Biochemist: The target is a bacterial excinuclease ABC C subunit domain protein, and the binder is a 78-residue minibinder.

Target sequence: MSPRRDWNVYMIRCTDGSLYTGIATDVQRRFREHRSGGVRAAKYFRGHHPEGIVFSRKVGSRRSALMVEAKIKKASKQVKEALIADPPLIDPWMPTGCKG

Starting binder: NERRQRRKARRMLRRMARELKRLEKSPKLSPEDKREARSLRKQVKRILREVPEIEIKKLGLILIWFTVQLIELIAAAQ

Modelled complex:
């Protein structure tokens, strides 16, 4: 059995300037799926063209990654832009033991 | 003008660090919120050290981040 992979939280910048937030065990693969525009791409990208990954952080369990994802999605655009500008700012939201 | 902006930012960051230190000890915060306050204070101290070197536009975004997080913690400690 392959070891279980950690989940990451990530943000994708779209060409219209919008931000998409998601979780994945392999962010690069998930981004390629989104960019392809096929059935595996999130429906969000039907109206927004993905340009690139602008934030990525290893979290741990899927449950923990979902909790961090929810905090990012709730945040204003300015707060999301702050995280992109200085990624360590996210540390207060991270589960115990992930900071180190 | 940038020197004035950086002086103001340092004053704001020092004030935020003091408030976060008080919140870390608040009996009204959950253990999780206290850990968040401590982690946030570490980030405030990091930015204080970097103020001379941080691009002004980036510094403005970081101050917005700290302000939003601090307001939420203060509300949680009501």
């Amino acid at each position: 059995m392959s070891p279980r992979r950690d989940w990451n939280v990530y943000m994708i910048r779209c060409t219209d300037g919008s931000l998409y937030t998601g979780i994945a065990t392999d962010v690069q693969r998930r981004f390629r799926e989104h960019r392809s525009g096929g059935v595996r791409a999130a429906k969000y990208f039907r109206g927004h063209h993905p340009e690139g990954i602008v934030f990525s952080r290893k979290v741990g369990s899927r449950r923990s990654a979902l909790m961090v994802e929810a905090k990012i999605k709730k945040a204003s655009k300015q707060v999301k832009e702050a995280l992109i500008a200085d990624p360590p700012l996210i540390d207060p939201w991270m589960p115990t033991g992930c900071k180190g | 003008n940038e020197r004035r902006q950086r002086r103001k930012a340092r004053r704001m960051l020092r004030r935020m660090a003091r408030e976060l230190k008080r919140l870390e000890k608040s009996p009204k915060l959950s253990p999780e919120d206290k850990r968040e306050a401590r982690s946030l204070r570490k980030q405030v101290k990091r930015i204080l050290r970097e103020v001379p070197e941080i691009e002004i536009k980036k510094l403005g975004l970081i101050l917005i981040w700290f302000t939003v997080q601090l307001i939420e913690l203060i509300a949680a400690a009501q």

Where do they meet?

Structural biologist: On a mostly helical stretch of the target, from Q78 to T96. The binder's second helix lies against target P88 and P92, while its third covers a nonpolar patch including V79, L83, L89 and W93. Target D86 lies between them. All structures and outcomes here are computed, so better or worse reflects a prediction, never a measured affinity.

Biochemist: Each variant is compared with the best design so far, the incumbent. What does Q69N do in the binder's third helix?

Structural biologist: It is predicted to improve binding and is carried forward. Glutamine both hydrogen-bonds to and packs against target W93. Asparagine keeps the bond with a shorter side chain, which may cost less flexibility to hold in place.

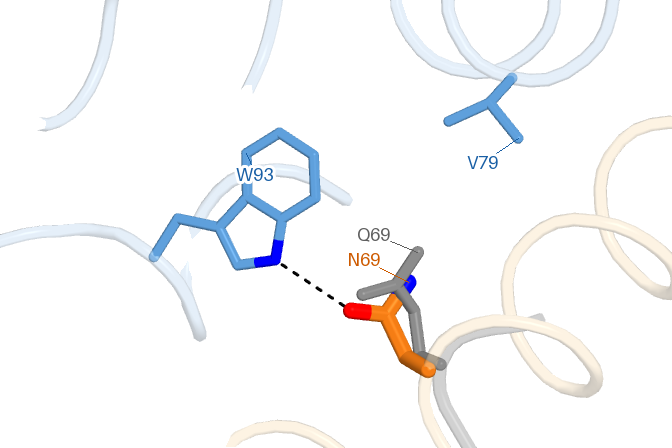
Q69N near target V79 and W93, with the old side chain gray, the new one orange and target residues blue. Only one of the repeated predictions is pictured each time, with dashes for its possible hydrogen bonds; only those that persist from model to model count as bonds in the text.

Biochemist: And R46K, in the second helix?

Structural biologist: Predicted affinity is much lower. Arginine forms a salt bridge with target D86 and rests on P88, whereas lysine finds no lasting contact. Binder K58 also loses its bridge to D86. Charge alone seems insufficient without arginine's reach and broad guanidinium group.

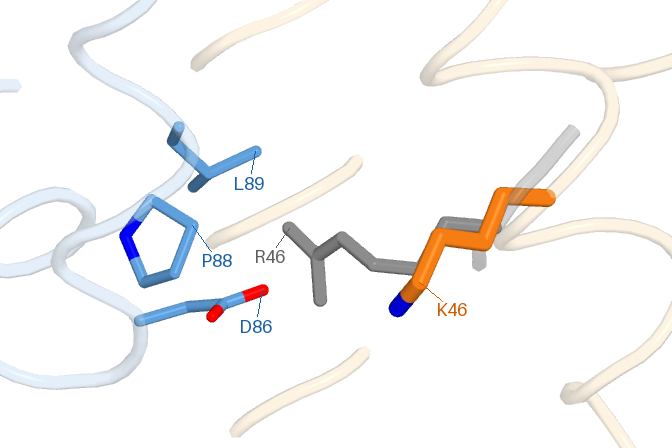
R46K with target D86, P88 and L89.

Biochemist: What about E36M, earlier in that helix?

Structural biologist: It is predicted to boost binding and joins the incumbent. Glutamate touches only target P92, while methionine also reaches W93. A nonpolar chain probably suits those rings better, even though binder K58 loses its hold on D86 and the A85 backbone.

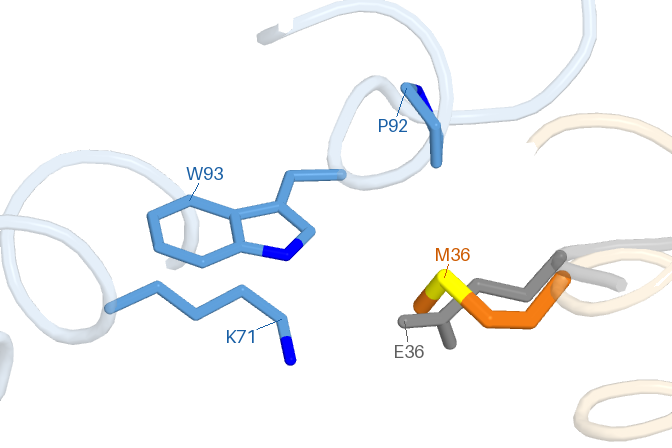
E36M with target K71, P92 and W93.

Biochemist: How does I64Q fare in the third helix?

Structural biologist: It is predicted to impair binding. Both residues pack against target Q78, and glutamine adds a hydrogen bond. That bond may not repay the cost of taking an amide out of water.

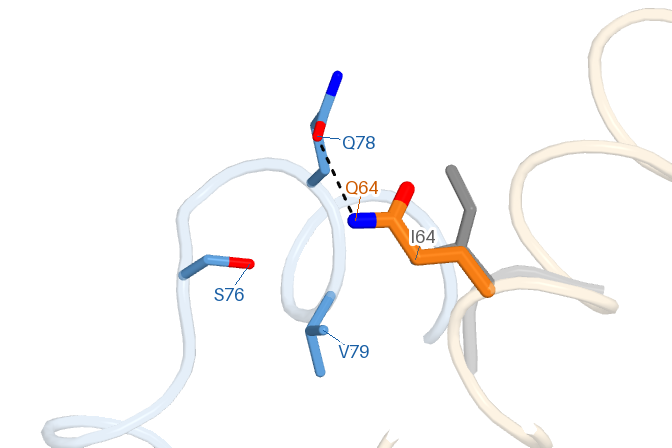
I64Q with target S76, Q78 and V79.

Biochemist: And L61I, a turn away?

Structural biologist: Predicted affinity is lower. Leucine spans target Q78, E81 and A82, but isoleucine meets only A82. Branching closer to the backbone apparently gives the wrong shape for this surface.

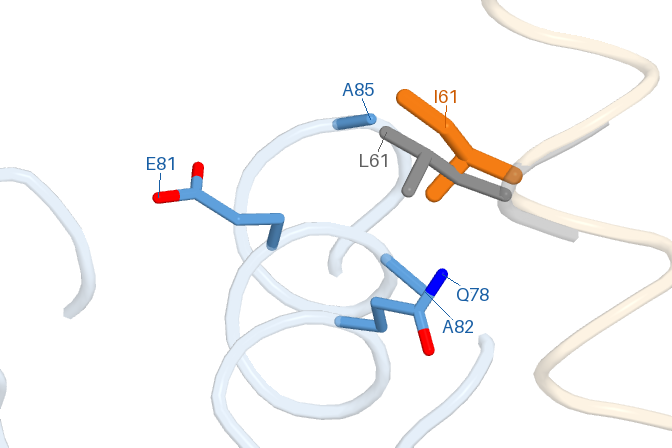
L61I with target Q78, E81, A82 and A85.

Biochemist: What does Q43N do in the second helix?

Structural biologist: It is predicted to be harmless but no gain, so the incumbent keeps glutamine. Asparagine retains the hydrogen bond to the target's P88 backbone, giving up the one to D91 and the packing on P92. Those two contacts appear dispensable.

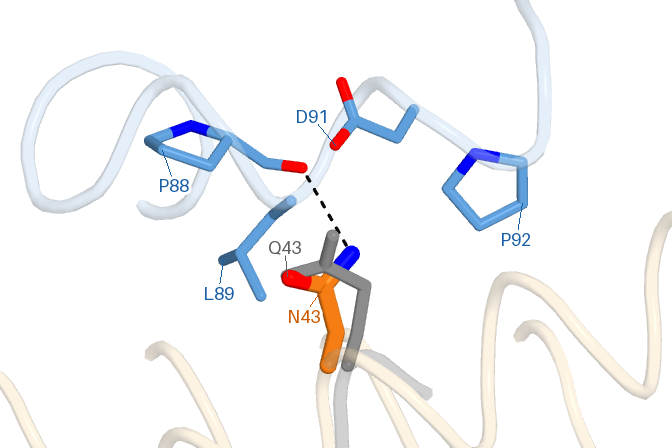
Q43N with target P88, L89, D91 and P92.

Biochemist: And K58N, in the third helix?

Structural biologist: Predicted affinity is about the same. In this incumbent, lysine merely leans on target A85, and asparagine does likewise.

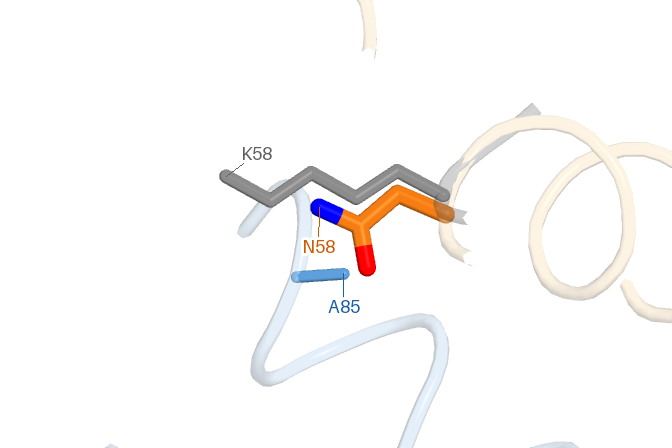
K58N beside target A85.

Biochemist: What about K58S?

Structural biologist: Again, predicted binding hardly changes. Serine only grazes target A85, suggesting that this contact contributes little. Lysine stays.

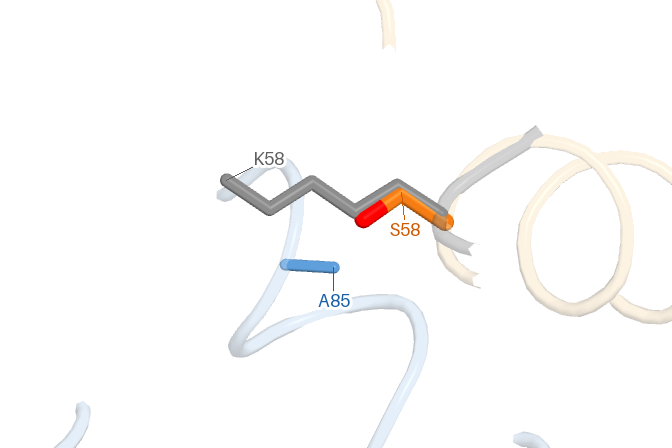
K58S beside target A85.

Biochemist: How does S39L fare in the second helix?

Structural biologist: It is predicted to be neutral and is not kept. Leucine sits against target P92 just as serine does, and its extra carbons find no new partner.

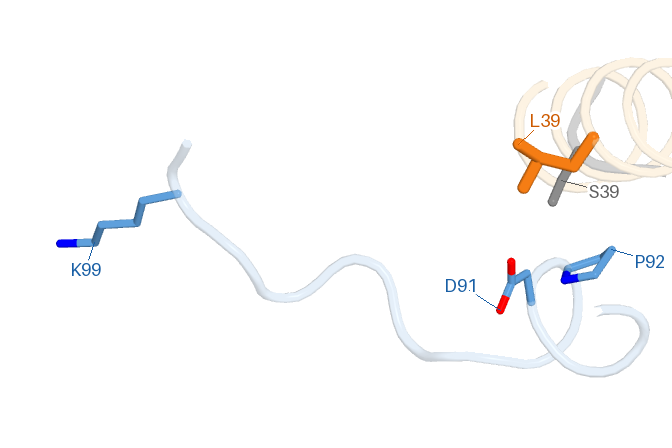
S39L with target D91, P92 and K99.

Biochemist: And S39W?

Structural biologist: It is predicted to diminish binding sharply. Tryptophan adds target L89 and D91 to the P92 contact, but binder L40 comes off P92 and binder Q43 loses its bond to D91. The rigid ring seems to push its neighbors out of position.

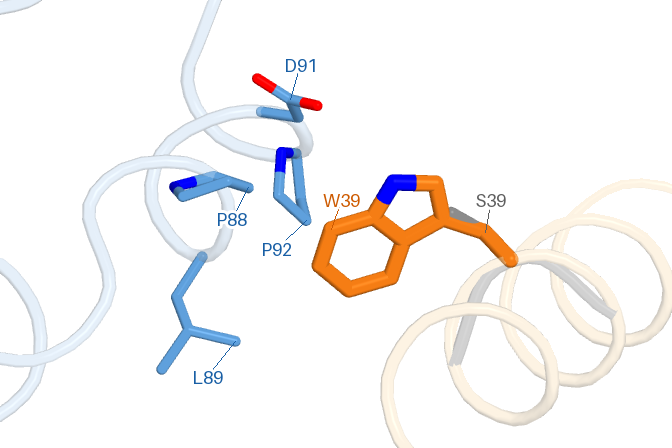
S39W with target P88, L89, D91 and P92, the old binder laid onto the new pose.

Biochemist: What happens with R46E?

Structural biologist: It is predicted to be very harmful. Both the salt bridge to target D86 and the packing on P88 disappear. Glutamate probably repels D86, but since lysine also fares badly, losing arginine itself may be the main cost.

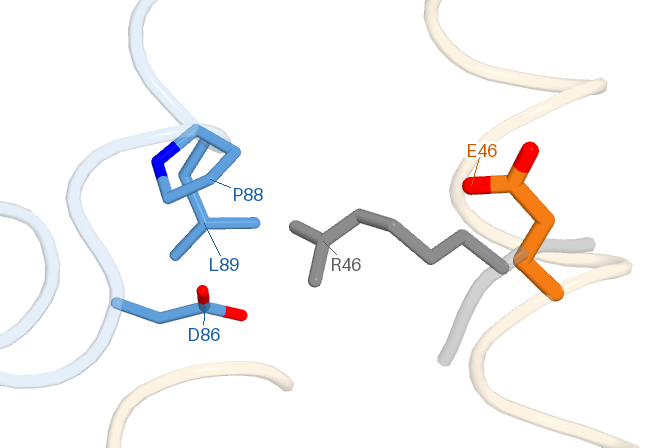
R46E with target D86, P88 and L89.

Biochemist: And V68I, in the third helix?

Structural biologist: This replacement is predicted to impair binding. Either residue packs against target V79, but with isoleucine, binder L61 loses touch with target Q78. The extra carbon may nudge the helix out of a snug fit.

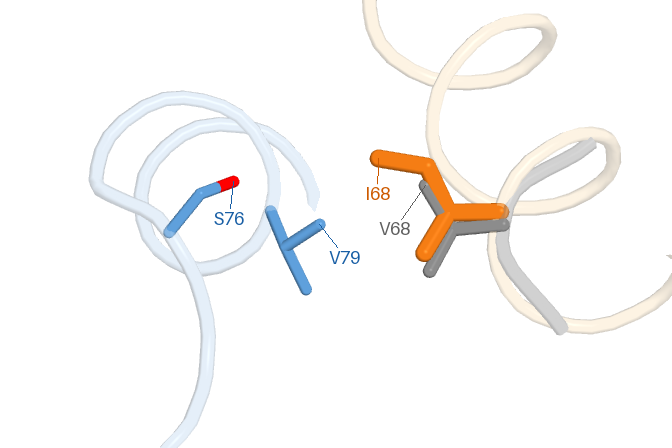
V68I with target S76 and V79.

Biochemist: What about R35H, in the second helix?

Structural biologist: Predicted affinity is essentially unchanged, so arginine stays. It just brushes target T96, and histidine brushes T96 and K99. Neither engages the target firmly.

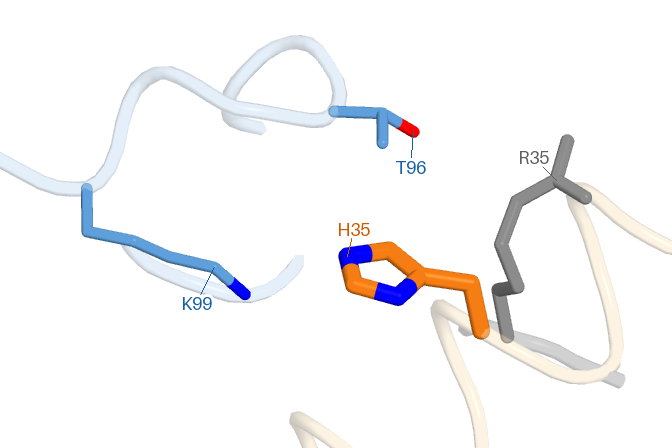
R35H with target T96 and K99.

Biochemist: How does Q43W do?

Structural biologist: Predicted affinity is far lower. Tryptophan lies against target P88, D91 and P92 but makes neither of glutamine's hydrogen bonds. In the third helix, binder L61 loses target Q78 and binder W65 loses I90, despite some new contacts nearby. Bulk here appears to disturb the wider fit.

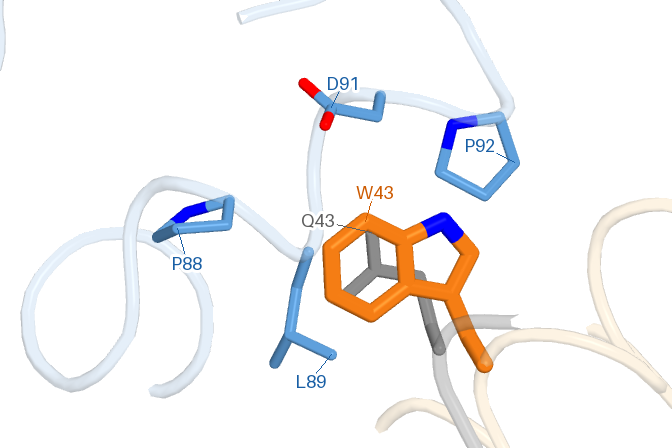
Q43W with target P88, L89, D91 and P92.

Biochemist: And S39R?

Structural biologist: It is predicted to be harmless, with no benefit, and serine remains. Arginine keeps the contact with target P92 and adds a hydrogen bond to the M94 backbone. Its flexibility may let it avoid the crowding suggested for tryptophan.

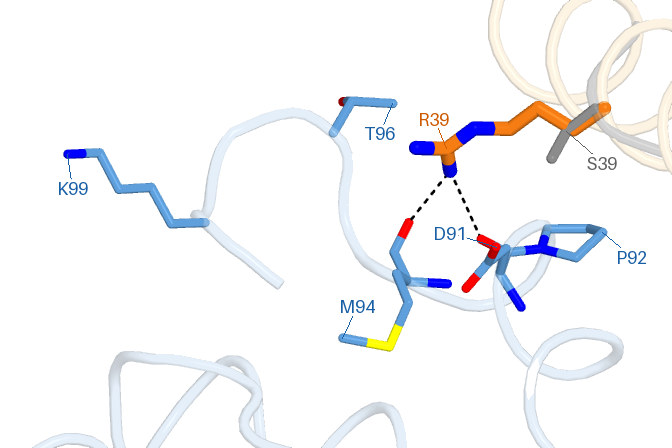
S39R with target D91, P92, M94, T96 and K99.

Biochemist: What does Q43Y do?

Structural biologist: It is predicted to impair binding severely. The complex has no reliable modelled arrangement, so I cannot say what replaces glutamine's contacts with target P88, D91 and P92. Alongside tryptophan, it suggests that aromatic rings fit poorly here.

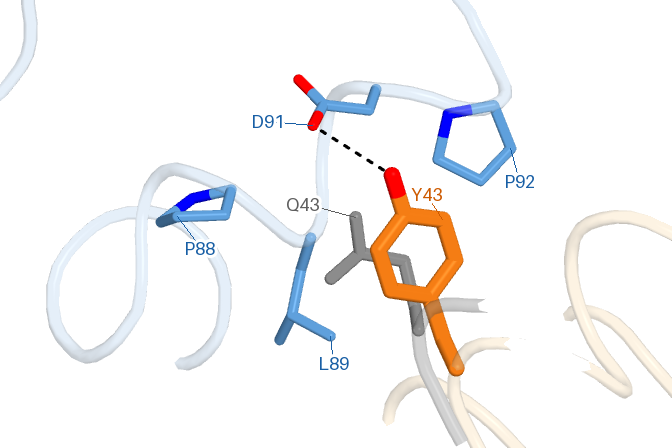
Q43Y with target P88, L89, D91 and P92.

Biochemist: And its neighbor, K42R?

Structural biologist: Predicted binding stays level, and lysine is retained. Lysine has no consistent target partner, while arginine approaches the like charge of target K99, apparently at little cost.

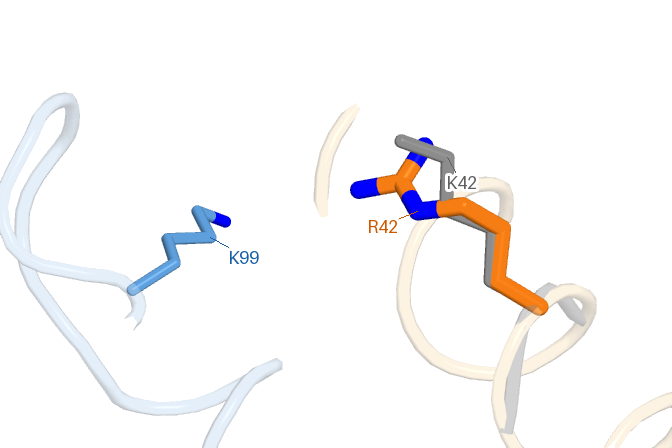
K42R beside target K99.

Biochemist: What about W65F, in the third helix?

Structural biologist: It is predicted to be helpful and is carried forward. Phenylalanine keeps tryptophan's packing against target V79, L83, L89 and W93, losing only I90, and binder K58 regains its hydrogen bond to the A85 backbone. The smaller ring may let the helix settle better.

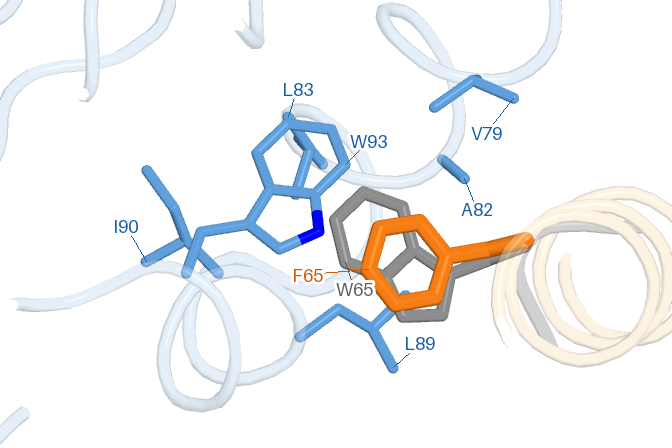
W65F with target V79, A82, L83, L89, I90 and W93.

Biochemist: Which design comes out best overall?

Structural biologist: The one combining Q69N, E36M and W65F. Its predicted affinity is much higher than the starting binder's, and its interface is modelled with confidence.

Final binder: NERRQRRKARRMLRRMARELKRLEKSPKLSPEDKRMARSLRKQVKRILREVPEIEIKKLGLILIFFTVNLIELIAAAQ

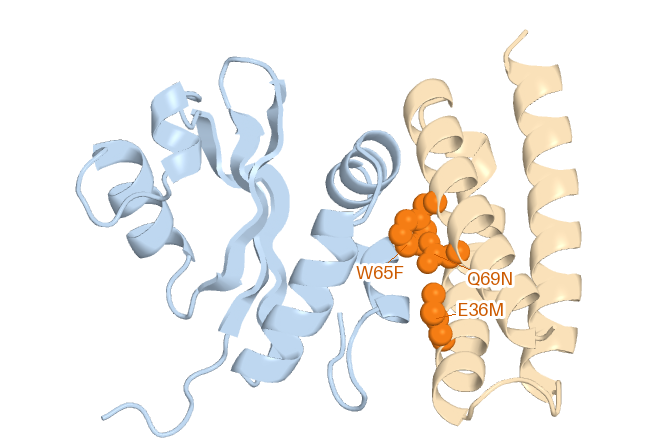
The final complex, with the target pale blue, the binder pale orange and side chains that differ from the start as orange spheres.

Biochemist: So what does this target want from a binder?

Structural biologist: The predictions favor a closely fitted nonpolar face on the third helix: phenylalanine at 65 against the target's hydrophobic patch, leucine at 61 over target A82, isoleucine at 64 beside Q78 and valine at 68 against V79. Asparagine at 69 supplies a hydrogen bond to target W93. Binder L40, I62 and F66 also pack in the interface, but go untested.

On the second helix, they favor arginine at 46 for target D86, methionine at 36 by P92, and glutamine or asparagine at 43. Binder positions 35, 42 and 58 tolerate the replacements tried, as does 39 with leucine or arginine.

They argue against tryptophan at 39, large aromatics at 43, lysine or glutamate at 46, glutamine at 64, and isoleucine at 61 or 68. Extra bulk or another hydrogen bond is not enough to raise predicted affinity, and the fit of each side chain seems to matter more.